The target is a bacterial BRCT domain protein, possibly just one domain of it: MNLFENESENLRRRSAENVEAAAEAREKKESVEDKKAAARERVELVSREIKSTKQQIQNILANMQQVVKAVQAIRAQLQLSDDGIPAVEQDKKTVESLQKKLAGLRSELTDLRSALEQEEARELREQGFEGSEIELEAAAKTQAQALLQKLGLE

Its binding site is a helical surface where hydrophobic side chains lie among glutamines and charged residues. The first parent sequence is this nanobody: DVQLVESGGGLVHPGGSLRLSCAASGRTFSLVTMGWFRQAPGKDREFVAAILWQVGVAYYADSVQGRFTISRDNDKNSVYLQMNSLKPEDTAVYYCAAASDLDLFSNPESYDYWGRGTQVTVSS

Folding the sequences together gives this model.
Amino acid sequence: MNLFENESENLRRRSAENVEAAAEAREKKESVEDKKAAARERVELVSREIKSTKQQIQNILANMQQVVKAVQAIRAQLQLSDDGIPAVEQDKKTVESLQKKLAGLRSELTDLRSALEQEEARELREQGFEGSEIELEAAAKTQAQALLQKLGLE
Amino acid sequence: DVQLVESGGGLVHPGGSLRLSCAASGRTFSLVTMGWFRQAPGKDREFVAAILWQVGVAYYADSVQGRFTISRDNDKNSVYLQMNSLKPEDTAVYYCAAASDLDLFSNPESYDYWGRGTQVTVSS
């Protein structure tokens, strides 16, 4: 095998290895982007449910306020005591239930944002981030926030 | 824009009672929730009780349910915490808090305004 044939084979082998490495990098990047897109979609859905839940509570409170005012006016007219108002007890329980739902949604939102930050930190380490661990975490948080803003979320 | 001033703390024996007061001043018309939190040394602030300002409906932490009563006086822009059957584990600095936006009333982060706190000590 002459030197020119041997060198040509080495060049073809190195080119094939570069193409394979590029394809593997592209697949990894696409998988990461898919995970980020799914997380952003879930953040949007959870955020909308939080707003809807808060609105439901506000509507119940407005109704309770009307009932409380009416009962207190009648009691004042009849010189009765200002003991509790049984008519709002079901609404009170409903607000308590919605508060528990809201707490669950807030916890899920926190977990989703933390998961995005961890993924950004992992990517920064793989790219050879030059800084302290505190600086890495701050950069990852900034990148996660920018991702949410770039796609129209936060 | 809203100021909160607590009073009524002190030293009491186990089984005793105290009544805390919190006076609100400033732009109080926007408040939707007022509440009480407490903080023992080295611990995070813990929810005690909340009252939904315009309706007067109250909610309590499990640890104080049946022993503590939150109430309001709209004319004085004040809330109160009647604490009965006090235990050594109730020892803490008690903070009054107020919020202008409805969110989790058991979460300290939901509250925009805080008082300076009043010490409650339950000890023999």

Every structure and outcome here comes from computational prediction, not from an experiment. Numbering runs sequentially along each chain, without an antibody scheme, and all replacements are in the binder.

## Trial 1

What comes of aspartate in place of Gln54, threonine in place of Ala58 and glycine in place of Ala99? In CDR2, Gln54 hydrogen-bonds to target Gln65, and Ala58's backbone to target Lys92. Ala99 in CDR3 has no stable contact.

The design ranks far lower. It has no reliable pose, so the cause is unclear.

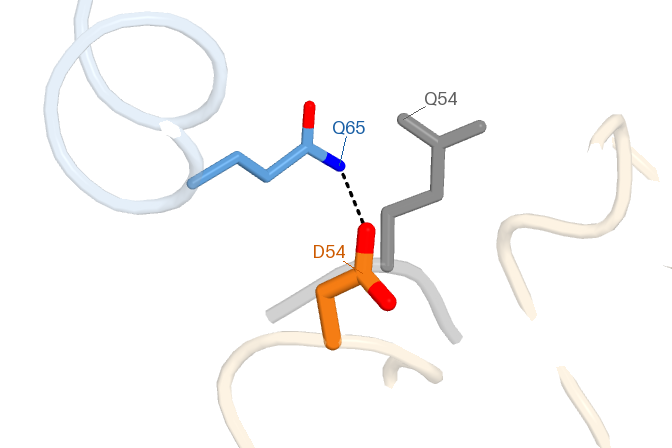
Aspartate in place of Gln54 near target Gln65, with the old side chain gray, the new orange and the target blue. The close-ups each come from a single predicted structure, whose polar contacts are dashed; some don't hold up in repeat predictions, and the text doesn't count them.

## Trial 2

How about glutamine in place of Ala58 and asparagine in place of Leu102? Ala58 bonds to target Lys92, while Leu102 in CDR3 rests against target Ile57 and Leu61.

This is expected to hurt. The pose is uncertain, but polar asparagine probably suits that hydrophobic patch poorly.

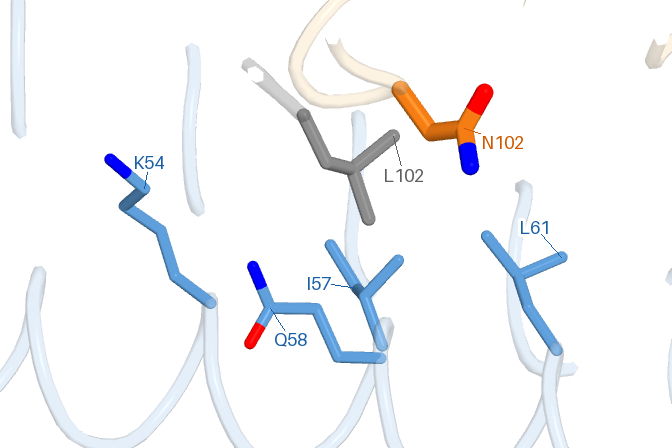
Asparagine in place of Leu102, with target Lys54, Ile57, Gln58 and Leu61.

## Trial 3

What follows from valine in place of Ser106 and glutamate in place of Pro108? Neither CDR3 residue consistently touches the target.

The pair is predicted to boost binding and enters the parent sequence. Neither new residue makes steady contact, but binder Leu102 gains a backbone hydrogen bond to target Gln99 as Phe105 loses one, and Val55 takes over from Leu52 against target Leu61. Removing proline may let the loop settle differently.

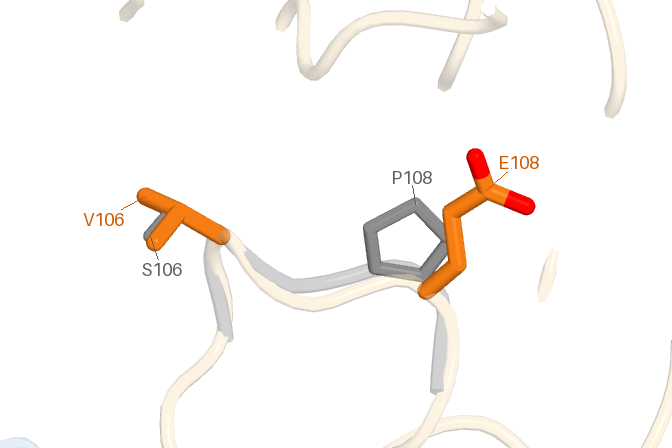
Valine and glutamate in place of Ser106 and Pro108, with the old binder overlaid on the new pose.

## Trial 4

How does CDR3 take threonine in place of Asp101, glycine in place of Leu102 and leucine in place of Phe105? Asp101 forms a salt bridge with target Lys54, Leu102 meets target Ile57, Gln58, Leu61 and Gln99, and Phe105 meets target Glu96.

The ranking falls sharply, and no dependable pose emerges. Losing both a charge pair and hydrophobic bulk is a plausible cause.

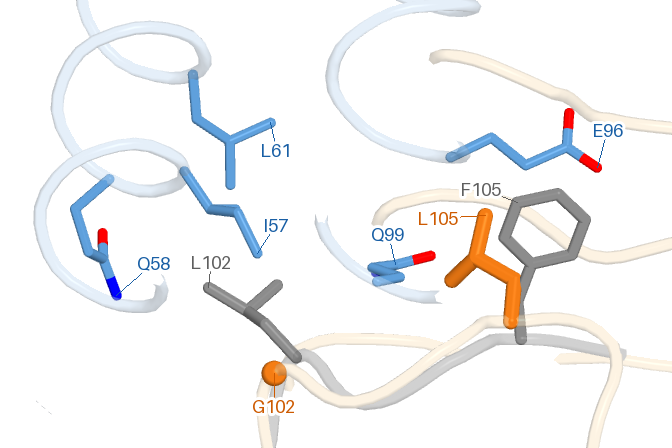
Glycine and leucine in place of Leu102 and Phe105, overlaid on the earlier pose with target Ile57, Leu61 and Glu96.

## Trial 5

What about serine in place of Gln54 and leucine in place of Asn107? Gln54 bonds to target Gln65, and Asn107 grazes target Ala103.

They are predicted to diminish binding greatly. Ser54 hardly reaches target Gln65, and Leu107 has no lasting contact. Serine may be too short to keep the hydrogen bond.

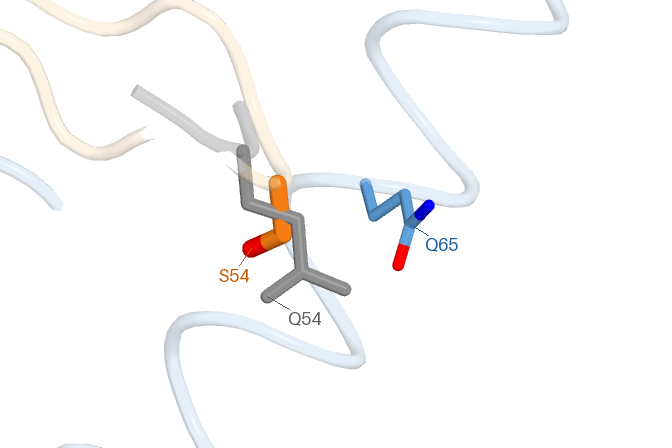
Serine in place of Gln54, with target Gln65.

## Trial 6

What happens with serine in place of Leu52, tyrosine in place of Asp103 and valine in place of Leu104? Leu52 brushes target Leu61 and Val95, Asp103 bonds with target Arg106 and Gln99, and Leu104 lies against target Gln99, Lys100 and Ala103.

The variant ranks far lower and cannot be placed reliably. Tyrosine cannot keep the salt bridge to arginine, which likely contributes.

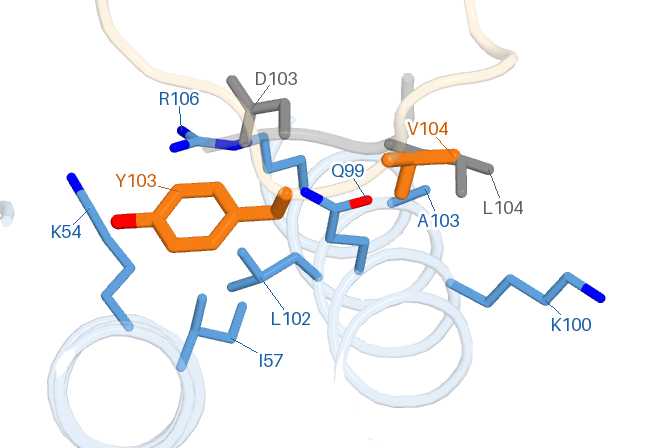
Tyrosine and valine in place of Asp103 and Leu104, overlaid on the earlier pose with target Gln99, Lys100 and Arg106.

## Trial 7

What is the effect of aspartate in place of Gln54, isoleucine in place of Val57 and arginine in place of Ser100? Gln54 meets target Gln65, Val57 meets target Met64 and Lys92, and Ser100 has no regular partner.

This is expected to hurt badly. With the pose unresolved, contacts offer no explanation.

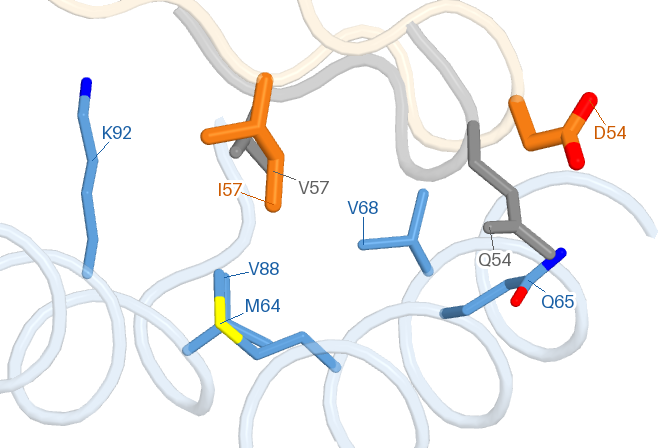
Isoleucine and aspartate in place of Val57 and Gln54, with target Met64, Gln65 and Lys92.

## Trial 8

How do tyrosine in place of Val32 and serine in place of Gln54 fare? Val32 in CDR1 lacks steady contact, whereas Gln54 bonds to target Gln65.

They rank much lower. Tyr32 only skims target Gln58, and Ser54 loses the hydrogen bond. The resemblance to trial 5 points toward serine as the cause.

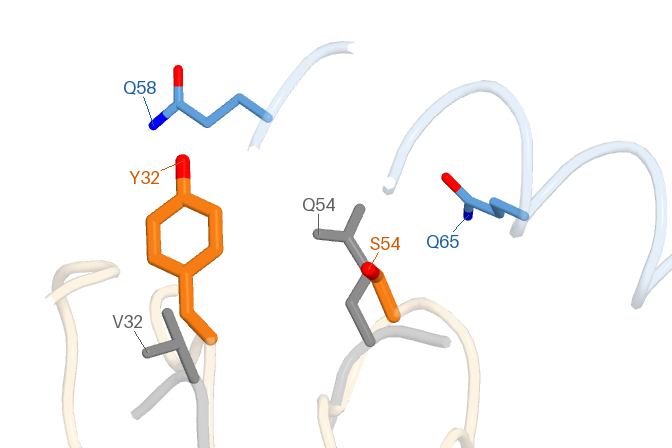
Tyrosine and serine in place of Val32 and Gln54, with target Gln58 and Gln65.

## Trial 9

What of glutamate in place of Gln54, serine in place of Val106 and proline in place of Glu108? Only Gln54 has a steady partner, target Gln65.

Predicted binding diminishes sharply. Glu54 scarcely meets that partner, and binder Leu102 loses its bond to target Gln99. The new charge, the reversal of trial 3 or both could be responsible.

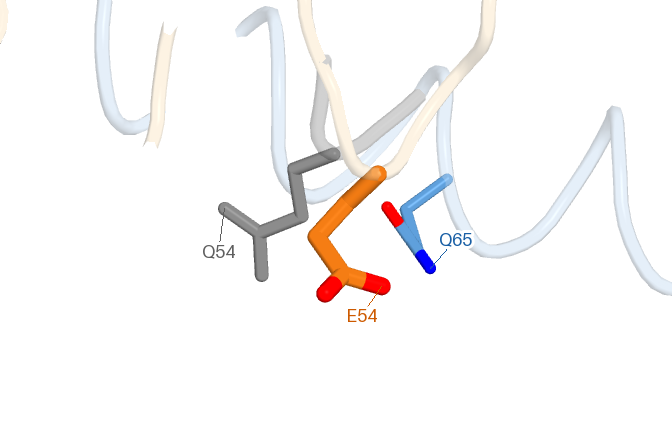
Glutamate in place of Gln54, with target Gln65.

## Trial 10

Where do aspartate in place of Gln54, threonine in place of Ala58 and phenylalanine in place of Leu104 lead? Gln54 and Ala58 bond to target Gln65 and Lys92, and Leu104 touches target Gln99, Lys100 and Ala103.

The design ranks lower. Thr58 keeps the backbone bond, but Asp54 loses its hydrogen bond and Phe104 leaves target Ala103. Either loss may matter.

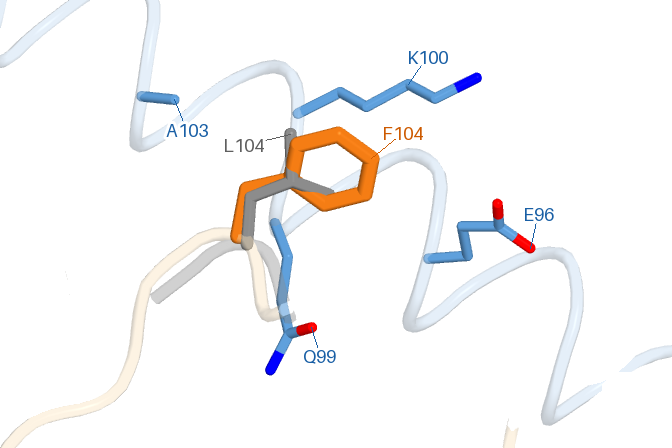
Phenylalanine in place of Leu104, with target Glu96, Gln99, Lys100 and Ala103.

## Trial 11

What do phenylalanine in place of Ala58 and glycine in place of Asn107 do? Ala58's backbone bonds to target Lys92, and Asn107 brushes target Ala103.

They are expected to hurt greatly. Phe58 keeps its bond, but the binder shifts, losing hydrogen bonds from its Gln54 and Leu102. Added bulk or a looser loop might drive the movement.

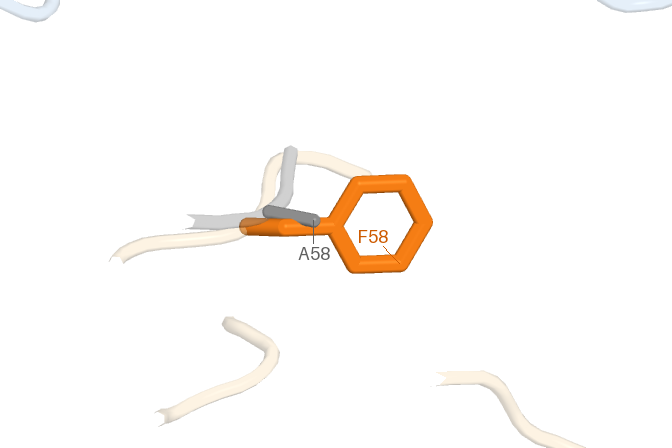
Phenylalanine in place of Ala58.

## Trial 12

How about isoleucine in place of Leu52 and glycine in place of Leu102? Leu52 grazes target Leu61 and Val95, while Leu102's side chain covers target Ile57, Gln58 and Leu61.

This ranks far lower, without a trustworthy pose. As in trial 4, glycine probably leaves that patch uncovered.

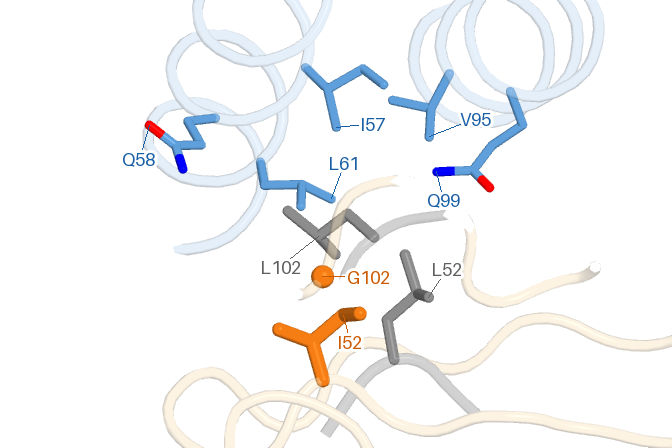
Glycine and isoleucine in place of Leu102 and Leu52, with target Ile57, Leu61 and Val95.

## Trial 13

How does CDR2 take isoleucine in place of Val55 and threonine in place of Val57? Val55 sits against target Leu61, Met64 and Gln65, and Val57 against target Met64 and Lys92.

Binding is predicted to diminish greatly, and the pose is uncertain. The surface around target Met64 may tolerate little extra bulk or polarity.

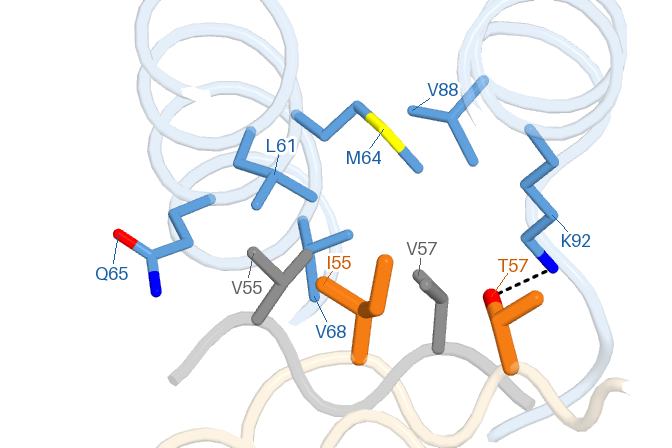
Isoleucine and threonine in place of Val55 and Val57, with target Leu61, Met64, Gln65 and Lys92.

## Trial 14

What results from isoleucine in place of Leu31, tyrosine in place of Val32 and serine in place of Val106? None of the old residues holds a steady contact.

The design ranks higher and becomes the parent sequence. Tyr32 lightly touches target Gln58, and Phe105 regains its backbone bond to target Gln99, though binder Leu102 and Leu104 each lose some packing. The benefit may be indirect, and no replacement can be singled out.

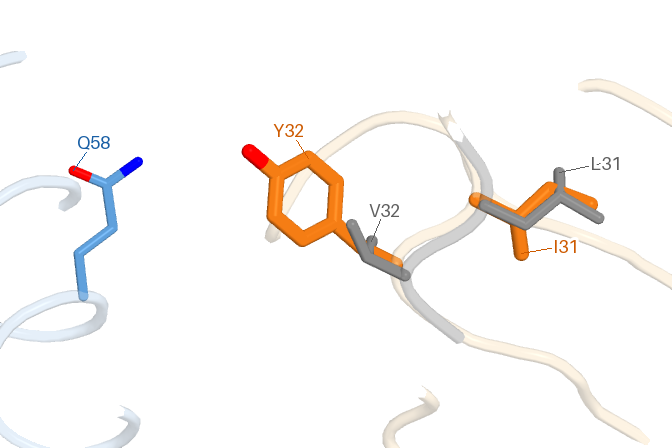
Tyrosine and isoleucine in place of Val32 and Leu31, with target Gln58.

## Trial 15

What about glutamate in place of Asp103 and serine in place of Leu104? Asp103 bonds with target Arg106 and Gln99, and Leu104 leans on target Gln99 and Lys100.

The pair is expected to hurt severely. Glu103 keeps the salt bridge, but Asp101 loses its own to target Arg106. Ser104 hardly reaches target Gln99, which loses backbone bonds from binder positions 103 and 105. A longer acid or reduced packing may unsettle the loop.

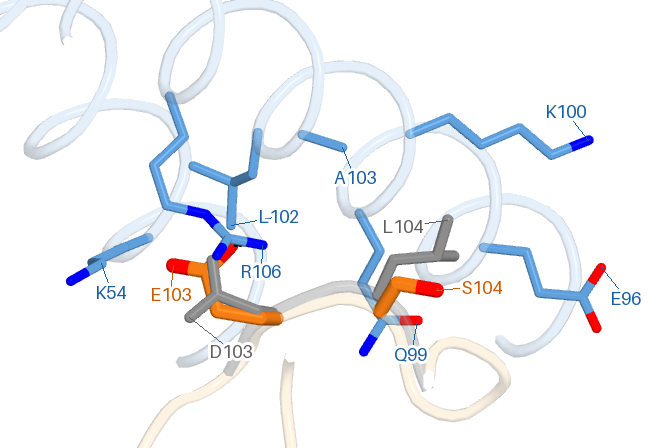
Glutamate and serine in place of Asp103 and Leu104, with target Gln99, Lys100 and Arg106.

## Trial 16

What comes of isoleucine in place of Trp53, phenylalanine in place of Leu104 and aspartate in place of Glu109? Only Leu104 makes steady contact, with target Gln99 and Lys100.

The variant ranks lower. Phe104 keeps those partners, but Phe105 loses its bond to target Gln99, perhaps because the larger neighbor nudges the backbone.

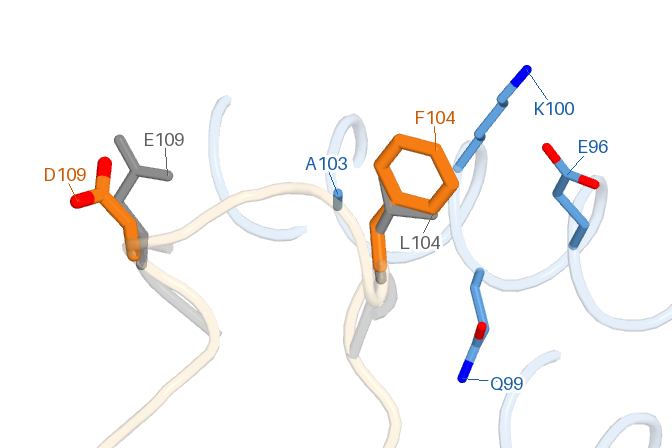
Phenylalanine and aspartate in place of Leu104 and Glu109, with target Glu96, Gln99, Lys100 and Ala103.

## The resulting design

The best design comes from trial 14: DVQLVESGGGLVHPGGSLRLSCAASGRTFSIYTMGWFRQAPGKDREFVAAILWQVGVAYYADSVQGRFTISRDNDKNSVYLQMNSLKPEDTAVYYCAAASDLDLFSNEESYDYWGRGTQVTVSS

It differs from the start at Ile31, Tyr32 and Glu108 and ranks far higher, with moderate confidence in its predicted interface.

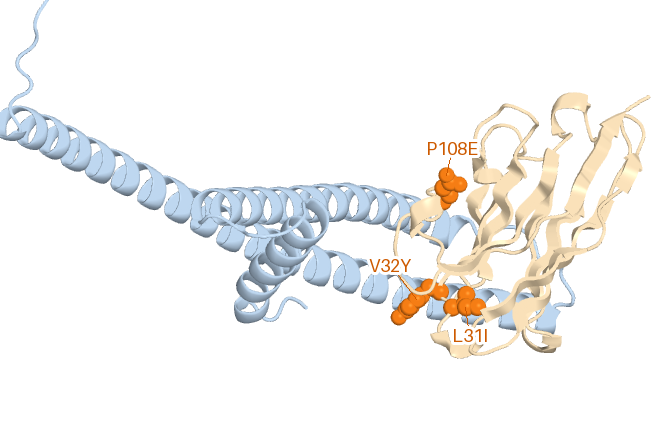
The final complex, with the target pale blue, the binder pale orange and side chains that differ from the start as orange spheres.

## What does this target want from a binder?

The predictions favor an interface carried by CDR2 and CDR3. In CDR2, compact hydrophobic Val55 and Val57 cover target Met64, while Tyr59 and the backbone of small Ala58 hold target Lys92. Glutamine appears preferable at binder position 54, although it is not among the final design's main contacts.

In CDR3, they favor aspartates at 101 and 103 facing target Lys54 and Arg106, leucines at 102 and 104 for packing, phenylalanine at 105 against target Glu96, and a backbone that can hydrogen-bond to target Gln99.

The predicted gains come from positions with little direct contact. Designs rank lower when they carry serine or an acid at binder position 54, glycine or asparagine at 102, a larger residue at 58 or a replacement for Leu104. Since replacements always come in groups, each preference remains an inference.